The target is a DUF3455 domain-containing protein from Gammaproteobacteria.

Target sequence: MNRSACIVRSLALSAALAAAGCASVQPPETPDYLKPPADQSAYLMTRGSGDYLYECRATPGAPKGHAWQFKATEATLSDADGKPVGRIGAGPLWTAADGSRFTGVPQARKPVEQDKAVPWLLLGTKDNSGDGVFGRTKSVQRVDTEGGLFPNAPCTRRQAGQIARVPYKATYYYYR

Starting binder sequence: QEEDEEELLKKYKEDPENFAEYFKEYIKKNIYMTDRTLKILIKEAKKRKDYELLYLLYQYREI

All structures and effects on binding described here are computational predictions, not measurements.

## Step 1: Y55K+Q59E

The predicted affinity for Y55K+Q59E was compromised. In the binder's fourth helix, Y55 had rested against target T59, G61, A62, P63 and A67, while Q59 had hydrogen-bonded to the backbone of target W68 and touched F150. The variant could not be placed reliably. Lysine may be a poor substitute for a broad ring against this uncharged surface, although the new charge at 59 could also be responsible. The starting design remained the running best.

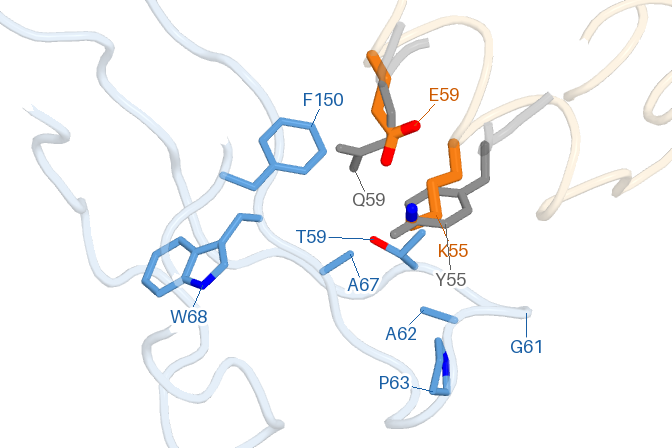
Y55K+Q59E beside target P63, A67, W68 and F150, with old side chains gray, new ones orange and target residues blue. These views use one predicted model apiece and draw its polar contacts as dashes; a bond that most other predictions lack is treated as absent in the text.

## Step 2: Y32S+E52R

Y32S+E52R was predicted to leave the binder holding the target about as tightly. Serine in the binder's strand still met target Y33, as tyrosine had, and position 52 in the fourth helix only grazed target G61 with either charge. Binder N30 lost its contact with target E113. Neither original side chain seemed essential here, and the mutations were not carried forward.

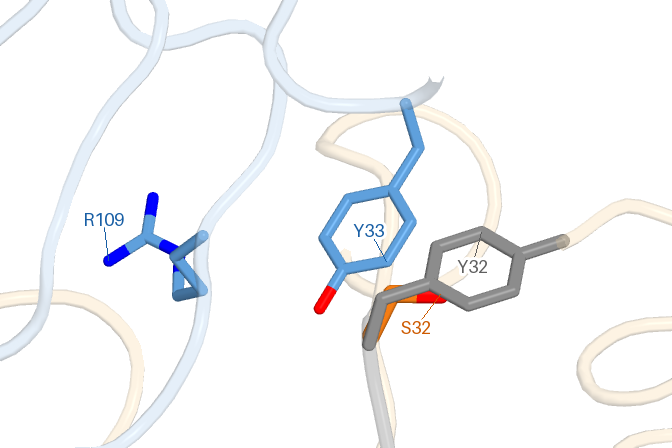
Y32S beside target Y33 and R109.

## Step 3: M33Y+I63V

For M33Y+I63V, the model expected binding to rise, and this variant became the running best. Binder Y33 kept the strand's backbone hydrogen bond with target R109 and added packing against R109 and P111, both good partners for an aromatic ring.

At the binder's C terminus, I63 had lain against target Y52, V118, P119 and F150. The smaller valine sat instead against F70, P92, P106 and L121, and its backbone bonded to target T73 as well as Y52 and R142. Other contacts shifted too: binder E52 settled against target G61, and binder Q59 lost its bond to target W68. Either mutation could have supplied the gain.

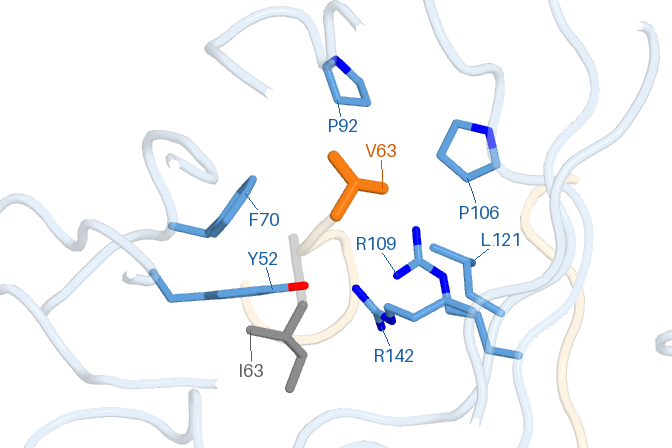
I63V among target F70, P92, P106 and L121, with the old binder laid onto the new pose.

## Step 4: D35E+E62P

With D35E+E62P, computed binding came out weaker than for the running best. In the binder's third helix, E35 retained the salt bridge to target R109 but lost the hydrogen bonds to Q107. In the tail, proline removed the salt bridges from E62 to target R109 and R142, along with packing against Y52, V118 and P119. Losing an acid between those arginines was a plausible cost, though it was not tested alone.

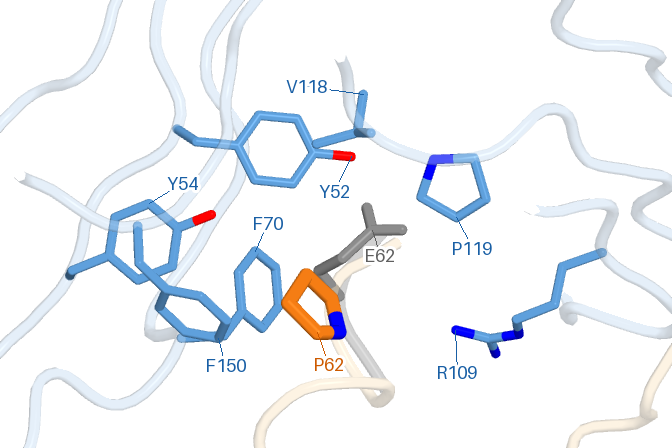
E62P beside target Y52, F70, R109 and F150.

## Step 5: Y32R+Q59V

The modelled affinity for Y32R+Q59V was severely compromised. Binder Y32 had contacted target Y33, and binder Q59 had contacted target F150. No dependable arrangement emerged for the variant, so its contacts could not explain the drop. Arginine might be unwelcome near target R109 and K110, and valine generally suits a helix less well than glutamine.

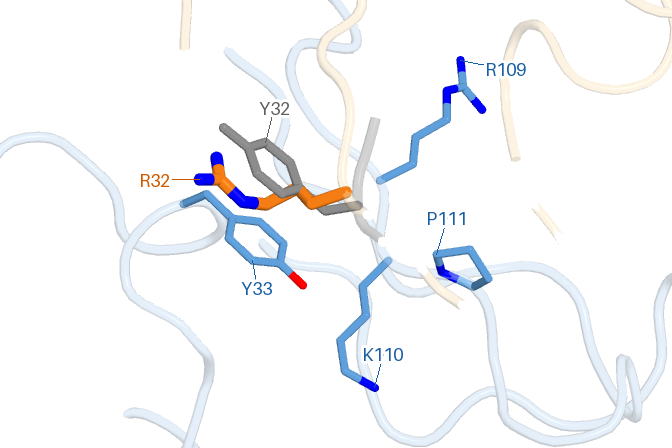
Y32R near target Y33, R109 and K110, with the variant laid onto the earlier pose.

## Step 6: D35Y+Q59E

By prediction, D35Y+Q59E left the binder attached far less tightly. Binder D35 had hydrogen-bonded to target Q107 and formed a salt bridge with R109, which a bulky, neutral tyrosine cannot reproduce. Q59E meanwhile introduced a charge at the contact with target F150. Both were possible liabilities, but the variant's position on the target was too uncertain to distinguish them.

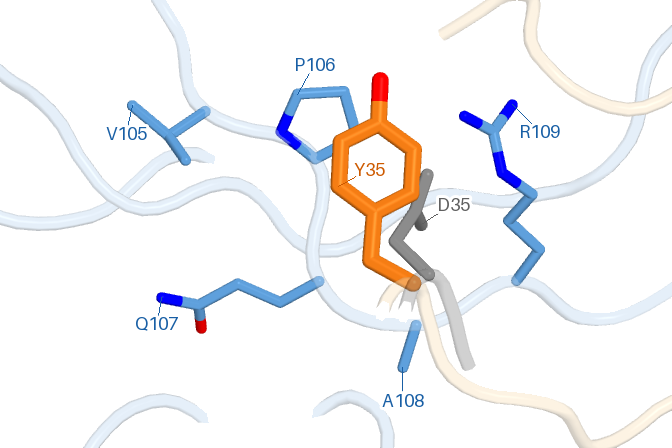
D35Y near target P106, Q107 and R109, with the variant laid onto the earlier pose.

## Step 7: Y32D+Y33Q

For Y32D+Y33Q, the model expected binding to fall sharply. The binder's strand gave up adjacent rings, one that had met target Y33 and one that had covered target R109 and P111. No convincing complex was found. Since serine had been tolerated at 32, loss of that ring alone seemed an unlikely cause, leaving the new charge, the glutamine or the combination as suspects.

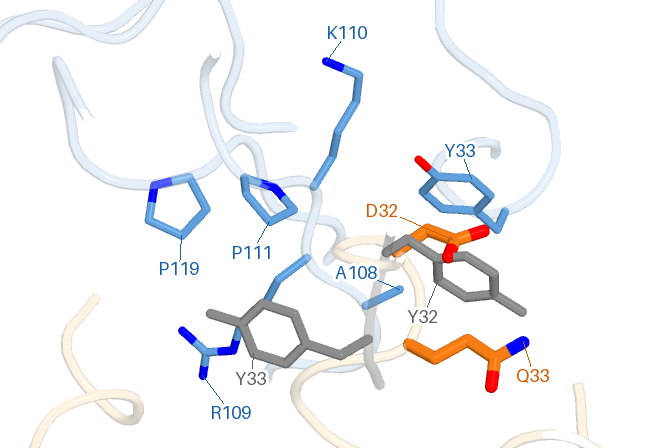
Y32D+Y33Q near target Y33, R109 and P111, with the variant laid onto the earlier pose.

## Step 8: Y33H+Y51T

With Y33H+Y51T, predicted binding came out weaker than for the running best. Each tyrosine had leaned on a target proline, binder Y33 on P111 and binder Y51, in the fourth helix, on P60. Histidine offers a smaller, more polar ring and threonine none, so poorer packing was a reasonable inference, although the new contacts could not be established.

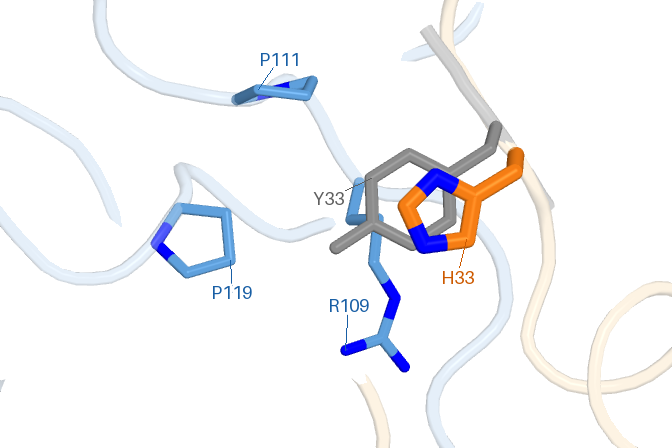
Y33H beside target R109, P111 and P119.

## Step 9: Y33F+V63T

The computed affinity for Y33F+V63T was compromised. Binder F33 only brushed target A108 and R109, without the strand's former backbone bond. Binder T63 left the patch formed by target F70, P92, P106 and L121 for F150, keeping its backbone bond to R142 but losing those to Y52 and T73. Threonine resembles valine in shape, but its hydroxyl may suit that nonpolar patch poorly. With both sites disturbed, neither mutation could take sole blame.

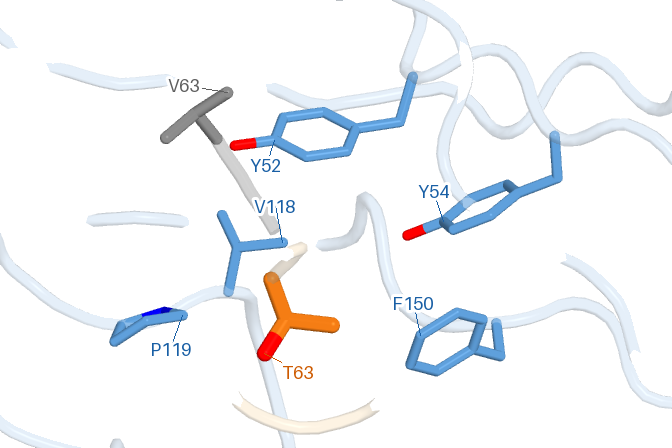
V63T near target Y52, V118, P119 and F150, with the old binder laid onto the new pose.

## Step 10: I31D+D35E

I31D+D35E was predicted to leave the binder gripping the target far more tightly, and both mutations joined the running best. In the loop before the binder's strand, I31 had scarcely reached target P111. Aspartate instead formed a salt bridge with target K110 and hydrogen-bonded to target Y33 through both side chain and backbone.

Binder E35 preserved the salt bridge to target R109, the packing against P106 and Q107 and the backbone pairing with Q107, losing only a side-chain bond to that residue. The new polar contacts pointed to D31 as the likelier source of the gain, but no variant isolated it.

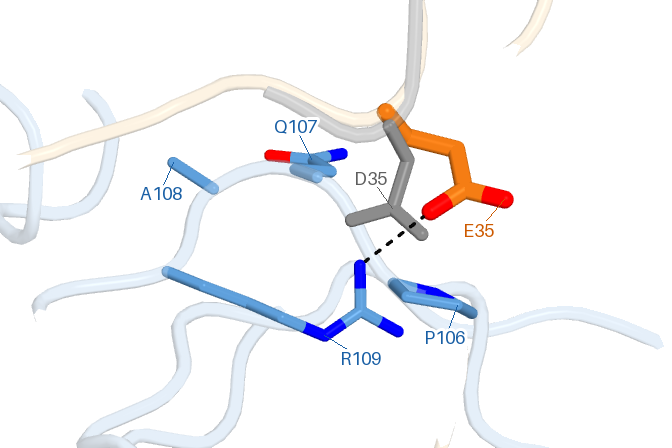
D35E beside target P106, Q107, A108 and R109.

## Step 11: T34I+E62P

For T34I+E62P, the model expected a steep fall in binding. In the binder's strand, T34 had only skimmed target Q107 and A108, whereas isoleucine pressed against R109. Binder Y32 now paired with the backbone of target R109, suggesting that the strand had slipped, and binder D31 lost its bonds to target Y33 and K110. Proline at 62 again removed the salt bridges to target R109 and R142, so both strand and tail were disrupted.

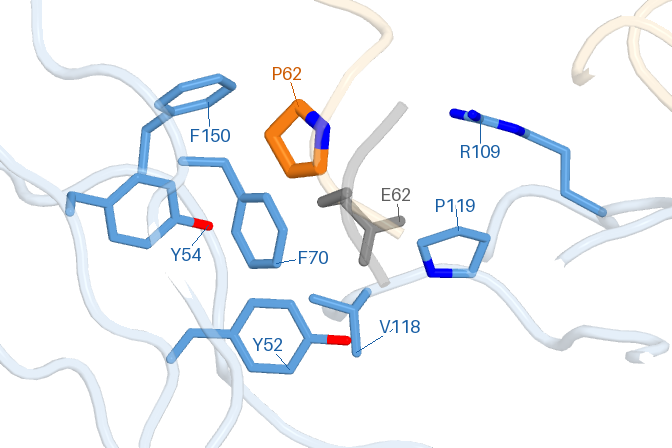
E62P beside target Y54, F70, R109 and F150.

## Step 12: T34I+D50N

With T34I+D50N, modelled binding came out much weaker than for the running best. Binder I34 made no lasting contact with the target, nor did loop position 50 before or after mutation. Binder Y33 lost its packing against target P111, and binder E52 against target G61. These modest changes did not account for so large a loss, which may have involved the binder's own conformation.

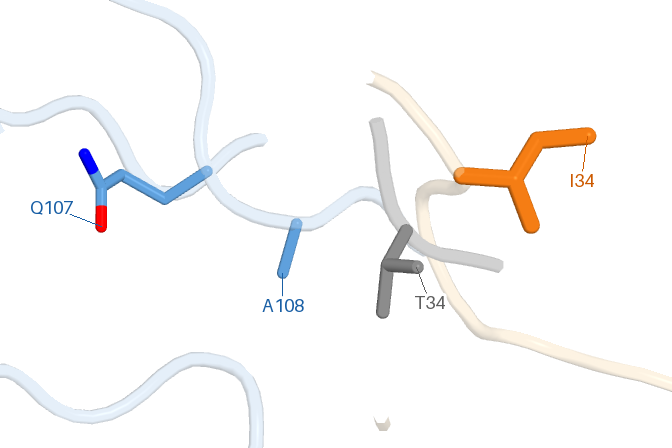
T34I beside target Q107 and A108.

## Step 13: Y32I+Y33D

The expected affinity for Y32I+Y33D was compromised. Binder I32 exchanged packing against target Y33 for a backbone hydrogen bond. Binder D33 touched target Y33 and A108 and bonded to the backbone of R109, but no longer covered P111. Binder T34 took over the backbone pairing with target R109, while binder E35 lost its pairing with target Q107. The strand appeared to have shifted register, and the replacement contacts apparently did not compensate.

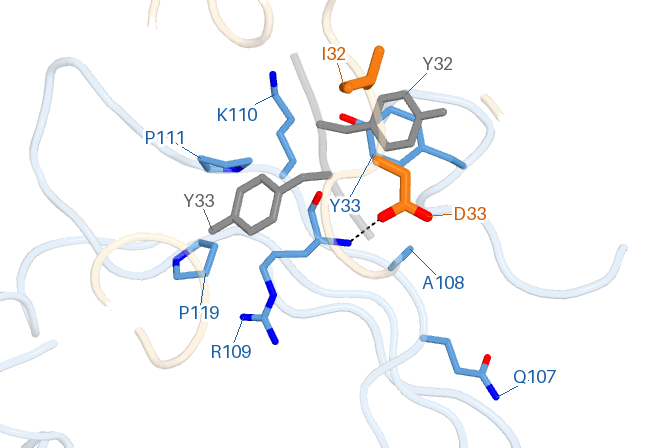
Y32I+Y33D beside target Y33, A108, R109 and P111.

## Step 14: Y33F+E62Q

In the prediction, Y33F+E62Q left the binder holding on far less tightly. This time binder F33 reproduced the tyrosine's contacts with target R109 and P111. Binder Q62 kept much of the glutamate's packing and hydrogen-bonded to target Y54 in place of Y52, but lacked the salt bridges to R109 and R142. Its neighbors in the tail also lost backbone bonds. Because glutamine is nearly the same size as glutamate, the missing charge was the most plausible explanation, though Y33F may have contributed.

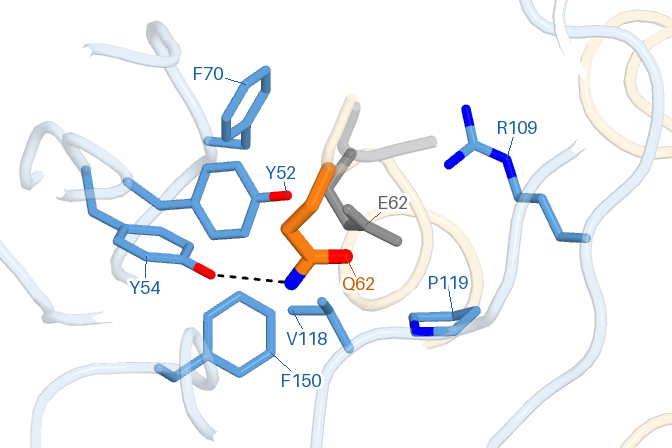
E62Q among target Y52, Y54, F70 and R109.

## Step 15: D31T+Y33F

For D31T+Y33F, the model expected binding to fall. Binder F33 again kept the contacts of tyrosine, but T31 made only glancing contact with the target, without the salt bridge to K110 or the hydrogen bonds to target Y33. The tail also loosened, with binder E62 losing its bond to target Y52. The result was consistent with a preference for an acid at 31, but did not show phenylalanine to be harmless.

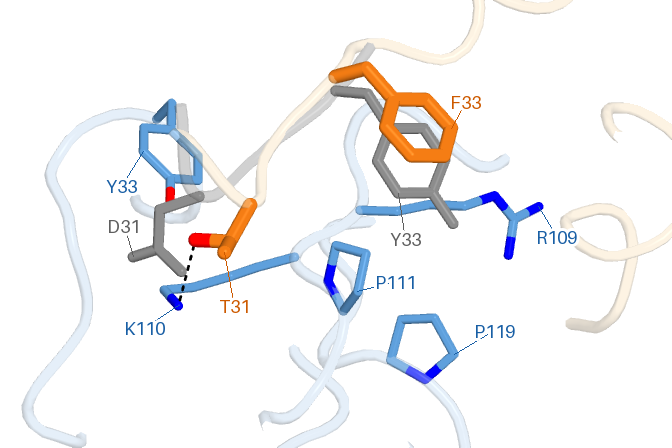
D31T+Y33F beside target Y33, R109, K110 and P111.

## Step 16: D31M+L38Y

With D31M+L38Y, predicted binding came out far weaker than for the running best. Methionine forfeited the polar bonds to target Y33 and K110 and merely grazed P111, much like the original isoleucine. In the binder's third helix, L38 had lightly touched target R109, whereas tyrosine found no stable contact. Binder Y33 also came away from target P111. The missing acid probably mattered, but the larger residue at 38 could have added to the cost.

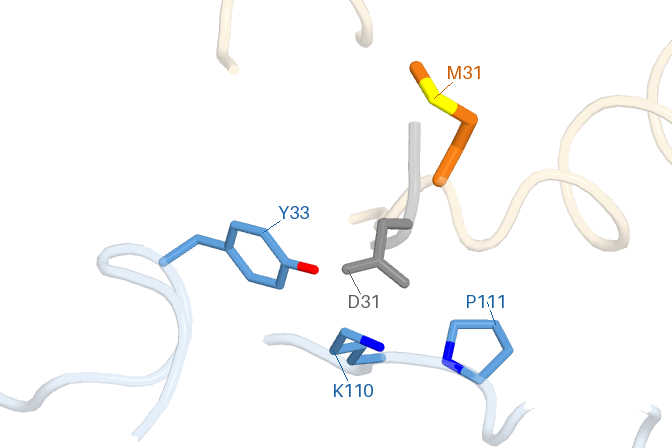
D31M beside target Y33, K110 and P111.

## What the predictions favor

The best design overall carried I31D+M33Y+D35E+I63V, from steps 3 and 10. Its interface was modelled with confidence, and its predicted binding was far better than that of the starting design.

Final binder sequence: QEEDEEELLKKYKEDPENFAEYFKEYIKKNDYYTERTLKILIKEAKKRKDYELLYLLYQYREV

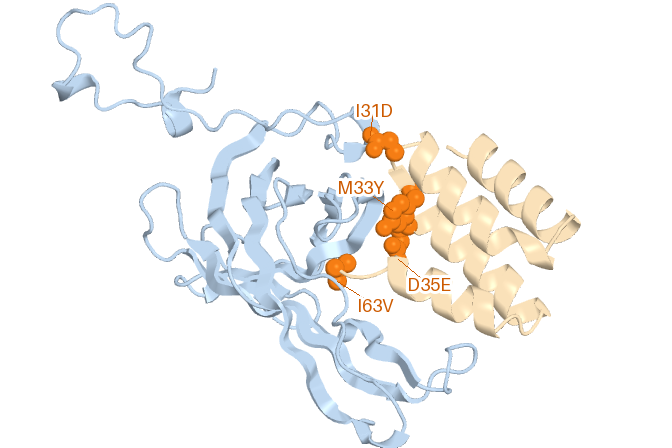
The final complex, with the target pale blue, the binder pale orange and the side chains of I31D+M33Y+D35E+I63V as orange spheres.

The predictions favor a binder that meets this target's basic residues with acids: aspartate at 31 for target K110, glutamate or aspartate at 35 for target R109, and glutamate at 62 for target R109 and R142. They also favor a strand paired with the backbone of target R109, with tyrosine at binder position 33 covering R109 and P111, and a small nonpolar residue at 63 against target F70, P92 and P106. Binder Y51 and Y55, which lie along the target loop around P60, appear worth keeping, as does binder Q59.

The changes to avoid are neutralizing those acids, replacing binder Y33 even with phenylalanine, making position 63 polar and putting isoleucine at 34. Because mutations were always made in pairs, each of these preferences remains an inference from the modelled contacts and outcomes.